# A nanobody interface on a TusA-related sulfurtransferase

The target is a TusA-related sulfurtransferase from bacteria, and the binder is a 122-residue nanobody.

Target sequence: MSEVLEFDEQVDITDKVCPLTFVTAKVAIEELDDGQVLAIRMNDGEPVQNVPRSFKEDGHKILKLNDNEDGTYTLFVRKVEE

Starting nanobody: QVQLQESGGGLVQPGGSLTLSCAASGYTFDDYNMGWFRQAPGKENEGVAAIHSLGILTTYADSVKGRFTISRDNAKDTVYLRMNSLKPEDTAIYYCASSKFSLSLKGEFDYWGQGTQVTVSS

A model of the two together, with the target as the first chain:
Amino acid sequence: MSEVLEFDEQVDITDKVCPLTFVTAKVAIEELDDGQVLAIRMNDGEPVQNVPRSFKEDGHKILKLNDNEDGTYTLFVRKVEE
Amino acid sequence: QVQLQESGGGLVQPGGSLTLSCAASGYTFDDYNMGWFRQAPGKENEGVAAIHSLGILTTYADSVKGRFTISRDNAKDTVYLRMNSLKPEDTAIYYCASSKFSLSLKGEFDYWGQGTQVTVSS
């Protein structure tokens, strides 16, 4: 069983397509305080590549990517102000 | 021109260990998920292991979990497959492959190497 990280907010983007996938996740993390954790559920494919990379490029910290074993993944990101 | 070149294959006894390497060139390695696939004589190609482009998740076929470890070194544009506790049924040609988008062992992979033979026999 995958270890579940605690998170402060969550968003599900499995019903979205690019660019709404990244935009939705970015809006969600912008509403968090520094150090808070966002959990983001997404489909395999474009989102699992682009969302982690975009958050890393914005300076946030990737904590974990979980395989949900149903074709989706959950990314845990800590917001870093800078 | 994209090239994936596998190495490290060979003959090994049951229970033995082997590490495969795959050197990539001609594209931005850091942007691609990498996978290892294998094909035994008379069988279909099967996914063995895959690793996310950032190295933040690895996936394994049930038949190799706990015995095989995929890793990557983005500074060297290289992906590895460390194989422990090898069994005769692991005998196959092993292929390195890369995918821009899919992390699934069942997904579409864009570039493929030529393969390296691994033979496990007593």
């Amino acid at each position: 069983m995958s270890e579940v990280l605690e998170f402060d907010e969550q968003v599900d983007i499995t019903d979205k397509v690019c660019p709404l996938t990244f935009v939705t996740a970015k809006v969600a993390i912008e509403e968090l305080d520094d150090g808070q954790v966002l959990a983001i559920r997404m489909n395999d494919g474009e989102p699992v590549q682009n969302v982690p990379r975009s958050f890393k490029e914005d300076g946030h910290k990737i904590l974990k990517l979980n395989d949900n074993e149903d074709g989706t993944y959950t990314l845990f990101v800590r917001k870093v102000e800078e | 021109q994209v090239q994936l070149q596998e190495s490290g294959g060979g003959l090994v006894q049951p229970g033995g260990s082997l590490t495969l390497s795959c050197a990539a060139s001609g594209y931005t390695f850091d942007d691609y998920n990498m996978g290892w696939f294998r094909q035994a004589p008379g069988k279909e190609n099967e996914g063995v292991a895959a690793i996310h482009s950032l190295g933040i998740l690895t996936t394994y076929a049930d038949s190799v979990k706990g015995r095989f470890t995929i890793s990557r070194d983005n500074a060297k544009d290289t992906v590895y497959l460390r194989m422990n506790s090898l069994k005769p049924e692991d005998t196959a040609i092993y292929y390195c492959a890369s995918s821009k988008f899919s992390l699934s062992l069942k997904g579409e992979f864009d570039y493929w190497g030529q393969g390296t033979q691994v033979t496990v026999s007593s």

The site centres on a target helix bearing E46, V48, Q49, P52, R53 and K56. Beside it lie loop residues D44 and G45 and strand residues I62, L65, D67 and Y73. Numbering is sequential along each chain and follows no antibody scheme.

All structures and outcomes here are computed predictions, with no binding measured. Each variant is compared with the parent sequence, the best design up to that point.

## CDR2 along the helix and strands

Changing T to E at position 58 in CDR2 gives a variant that ranks higher and becomes the parent sequence. Neither residue touches the target consistently. Elsewhere, binder L57 gains contact with target D67 and binder L103 with target V48, while binder H52 loses its hydrogen bond to target Q49. The benefit may therefore be indirect.

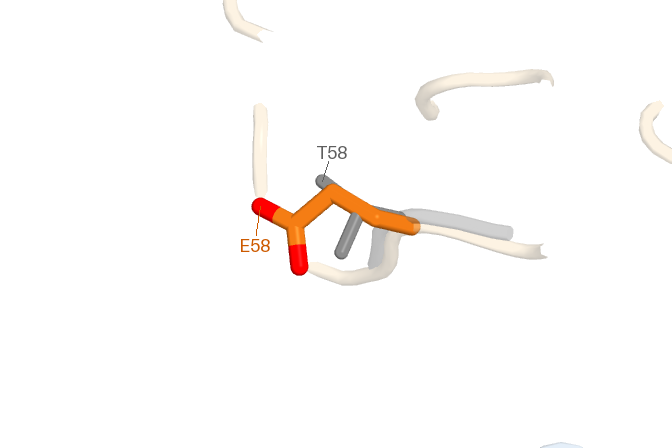
T to E at position 58, with the old side chain gray and the new orange; target residues, blue in other close-ups, are too distant to appear. Here and below, any dashes link polar atoms that lie close in one sampled model; only those that persist from model to model count as bonds in the text.

With S to N at position 53, the nanobody is a far poorer predicted binder. The serine hydrogen-bonds to target Q49 and R53, whereas the variant cannot be placed reliably on the target. Asparagine also forms hydrogen bonds, so polarity alone seems insufficient here.

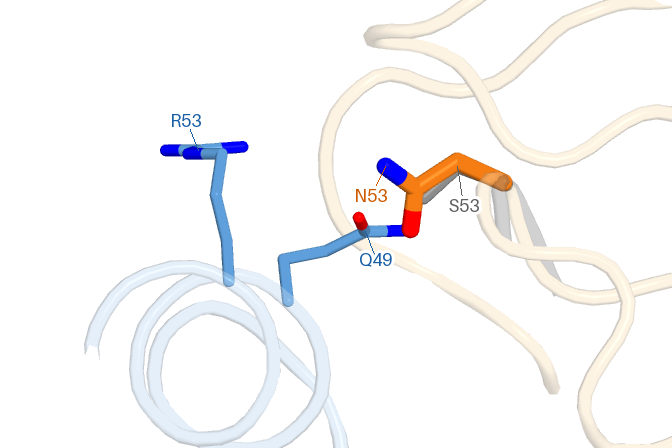
S to N at position 53, beside target Q49 and R53.

Pairing L to I at position 54 with L to F at position 57 underperforms in silico. The isoleucine retains leucine's contact with target P52 but loses R53, while the phenylalanine still meets target L65, D67 and Y73. Binder H52 also leaves target L65, and binder S102 and L103 lose their hydrogen bonds to target D44. Either substitution could be responsible.

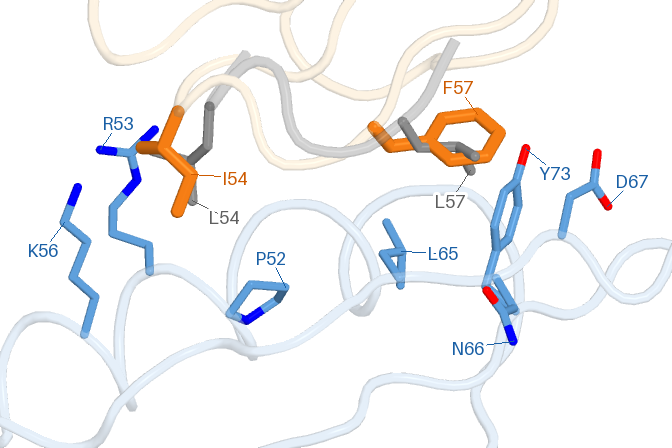
L to I at position 54 and L to F at position 57, with target P52, R53, L65, D67 and Y73.

L to I at position 54, now combined with I to V at position 56, comes out far behind in the prediction. In the parent sequence, these residues rest against target P52, R53, I62 and L65; the variant has no dependable modelled arrangement. Reshaping both side chains may leave this largely nonpolar patch poorly covered.

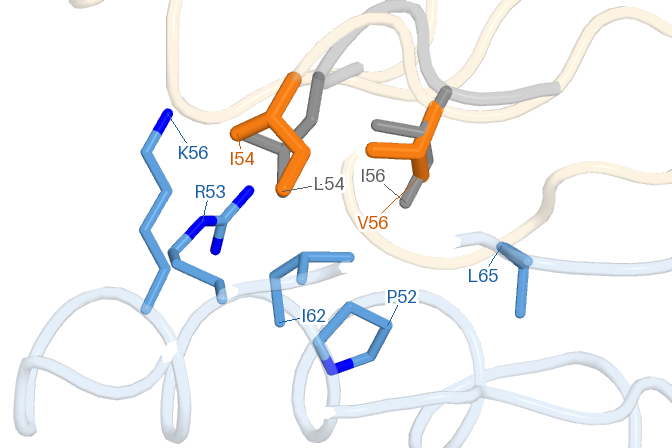
L to I at position 54 and I to V at position 56, near target P52, R53, I62 and L65.

## CDR3 at the target loop

S to G at position 102 together with L to I at position 103 is superior by the score, and both are carried forward. Glycine gives up serine's hydrogen bond to target D44 and only grazes the loop. Isoleucine preserves the backbone hydrogen bond to D44 and the packing against target V48 and Y73. The contacts do not explain the gain, although glycine's flexibility or isoleucine's branching might help CDR3 settle.

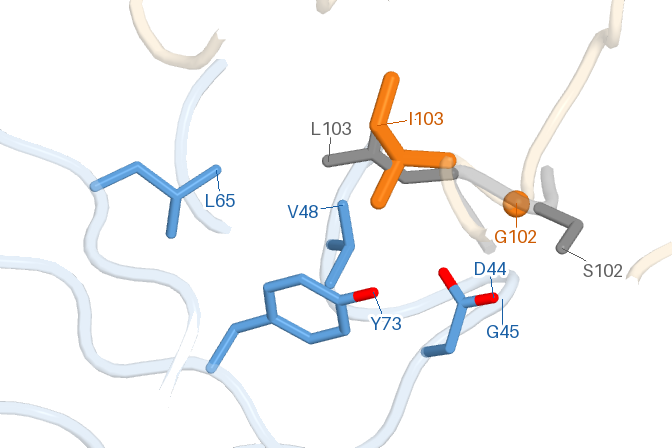
S to G at position 102 and L to I at position 103, with target D44, G45, V48 and Y73.

## The helix face around target Q49 and R53

A variant with S to Y at position 53 ranks lower. The tyrosine lies against both of serine's partners, hydrogen-bonding to target R53 and the backbone of Q49. Binder F101 and S104 gain packing on target Q49 and D44 respectively, but R53 loses its hydrogen bond to the binder's D30 backbone and its contact with binder L54. The ring may disturb the residues that hold this arginine.

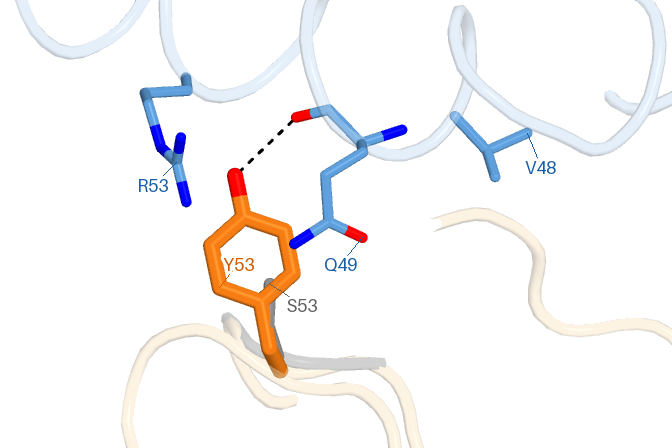
S to Y at position 53, with target V48, Q49 and R53.

Y to H at position 32 in CDR1, with F to Y at position 101 in CDR3, comes out about level with the parent sequence and is not retained. Either residue at 32 merely brushes target Q49, and either ring at 101 covers target G45 and E46.

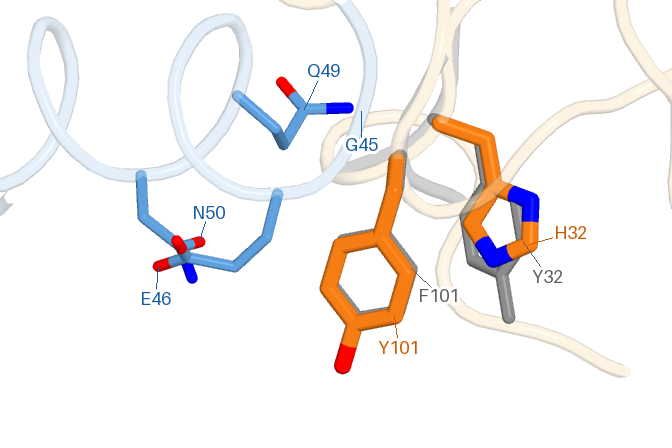
Y to H at position 32 and F to Y at position 101, near target G45, E46 and Q49.

On its own, F to Y at position 101 also ranks about the same, so the parent sequence stands. Packing against target G45 and E46 persists, suggesting that the ring does the work and the hydroxyl adds little.

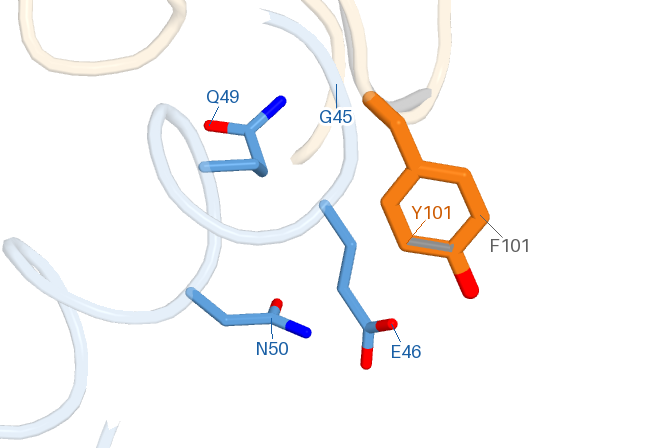
F to Y at position 101, beside target G45, E46, Q49 and N50.

Combining H to Q at position 52 with F to T at position 101 is markedly inferior by the score. Glutamine keeps the hydrogen bond to the target's V48 backbone but loses contact with target L65. Threonine trades the ring's packing for a hydrogen bond between its backbone and that of target G45. Binder N33 and S53 also lose hydrogen bonds to target Q49, and binder L54 parts from target R53. The new bond apparently cannot offset these losses.

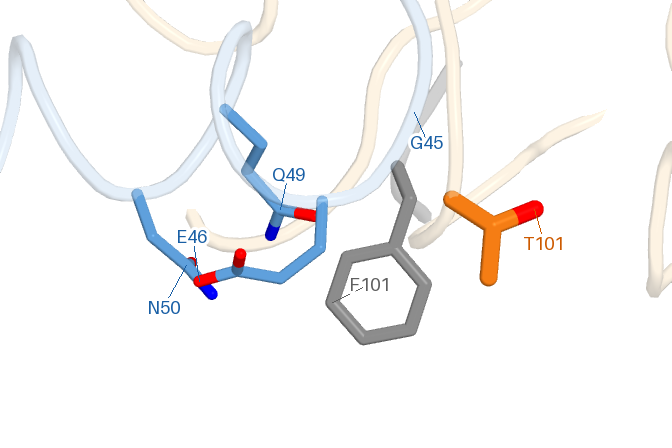
F to T at position 101, with target G45, E46, Q49 and N50.

The variant carrying L to H at position 54 and K to D at position 100 underperforms heavily in silico. Histidine touches target R53 and K56, where leucine touches P52 and R53, and the arginine loses its hydrogen bonds to binder D30 and S53. Aspartate lacks lysine's backbone hydrogen bond to target Q49. Both substitutions alter contacts with the helix, and their costs cannot be separated.

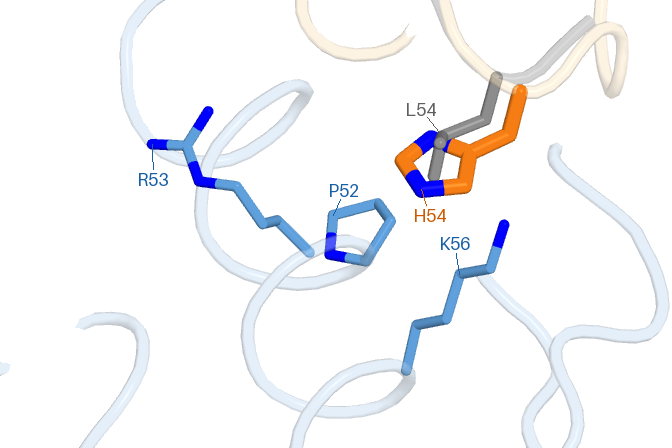
L to H at position 54, near target P52, R53 and K56.

N to H at position 33 in CDR1 comes out ahead in the prediction and joins the parent sequence. Asparagine's hydrogen bond to target Q49 gives way to packing by the imidazole, and binder F101 now reaches Q49 too. Surrounding this glutamine with flat rings may be worth more than the lost bond.

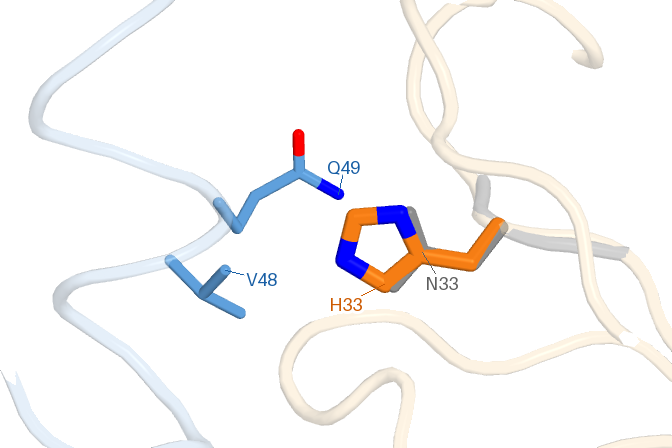
N to H at position 33, beside target V48 and Q49.

## CDR3 between target D44 and Y73

Substituting S to I at position 104 yields a much poorer predicted binder. A backbone hydrogen bond to target D44 is replaced by packing, and binder I103 loses touch with target V48. A branched hydrocarbon is probably an unsuitable neighbour for the charged aspartate.

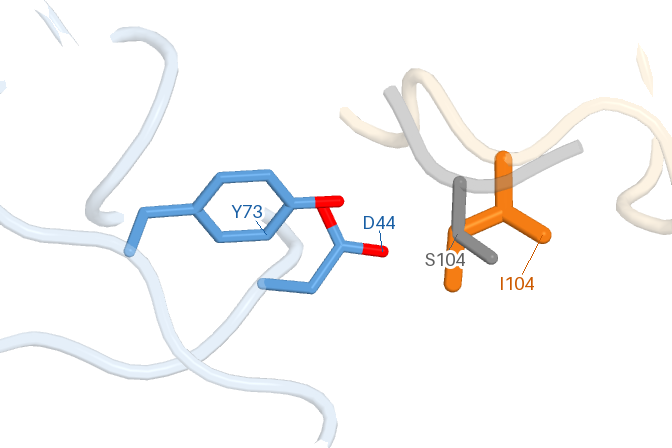
S to I at position 104, with target D44 and Y73.

With I to W at position 103, the design ranks far lower. Tryptophan retains contact with target V48 and Y73 and adds a hydrogen bond to Y73, but binder positions 103 and 104 both lose their backbone hydrogen bonds to target D44. Accommodating the indole plausibly displaces the CDR3 backbone.

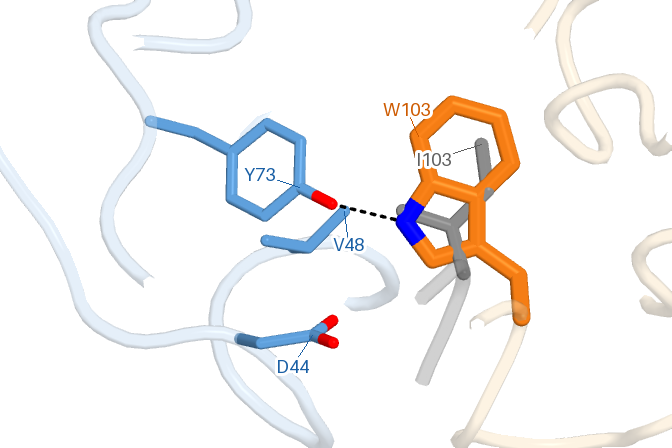
I to W at position 103, among target D44, V48 and Y73.

## The helix and its flanks

S to K at position 53 plus L to F at position 57 falls far behind in the prediction. The parent residues bond to target Q49 and R53 and cover the target's strands, respectively, but no trustworthy complex emerges for the variant. Repulsion between lysine and R53 is one possibility, though neither substitution is tested alone.

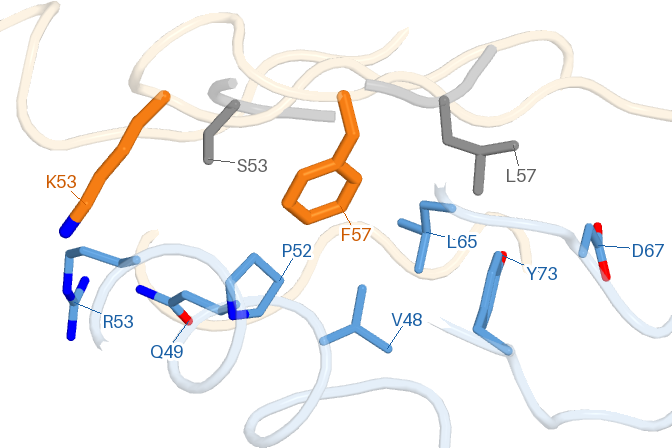
S to K at position 53 and L to F at position 57, with target Q49, R53, L65, D67 and Y73.

D to Y at position 31 with F to H at position 101 is greatly inferior by the score. Tyrosine keeps the backbone hydrogen bond to target Q49 but exchanges a salt bridge with target R53 for packing. Histidine only skims the surface that phenylalanine covers. Binder L57 also loses target D67, and binder K100 its backbone hydrogen bond to Q49. Lost charge pairing and lost ring packing may both contribute.

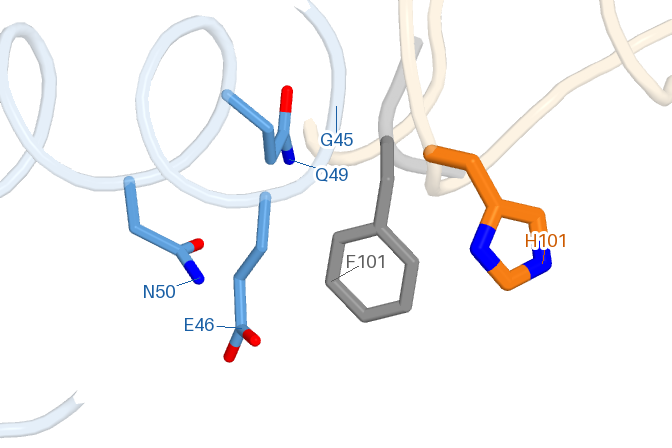
F to H at position 101, near target G45, E46, Q49 and N50.

L to Y at position 54 underperforms in silico. Tyrosine keeps leucine's contacts with target P52 and R53 and extends to K56, yet R53 loses its hydrogen bonds to binder D30 and S53. The same losses accompany histidine here, suggesting that a ring crowds the arginine's polar partners.

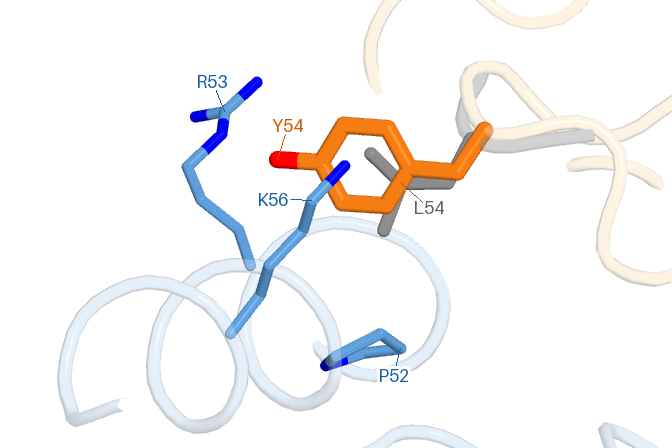
L to Y at position 54, beside target P52, R53 and K56.

## The interface as a whole

The best design ranks far higher than the starting nanobody, and its interface is predicted with confidence. It carries N to H at position 33, T to E at position 58, S to G at position 102 and L to I at position 103.

Final sequence: QVQLQESGGGLVQPGGSLTLSCAASGYTFDDYHMGWFRQAPGKENEGVAAIHSLGILETYADSVKGRFTISRDNAKDTVYLRMNSLKPEDTAIYYCASSKFGISLKGEFDYWGQGTQVTVSS

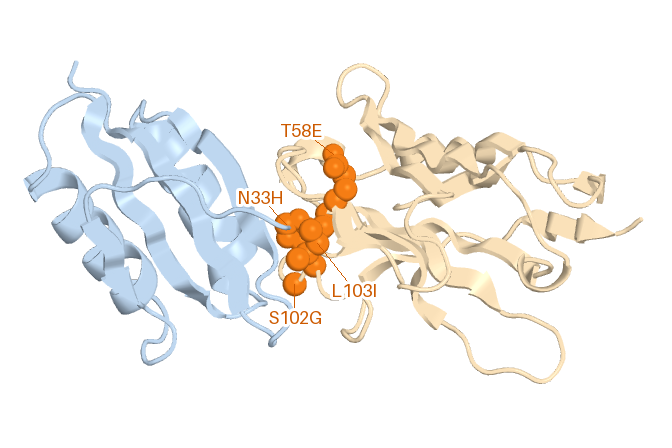
The final complex, with the target pale blue, the binder pale orange and the substituted side chains as orange spheres.

On the helix, the predictions favor an intact network around target Q49 and R53. The binder supplies an acid at 31, a small hydroxyl at 53, histidine at 33, and backbone hydrogen bonds from 30, 31 and 100. Phenylalanine at 101 covers target G45, E46 and Q49, with tyrosine about equivalent where tested.

Toward the strands, the favored binder retains H52 and the aliphatic L54, I56 and L57, with glutamate at 58 outside steady contact. In CDR3, the predictions favor glycine at 102 paired with isoleucine at 103, followed by serine at 104, leaving the backbone bonded to target D44.

They disfavor replacing the binder's S53, placing rings at 54, or adding bulk at 103 and 104. On this surface, extra packing tends to rank lower when it costs hydrogen bonds to target R53 or D44.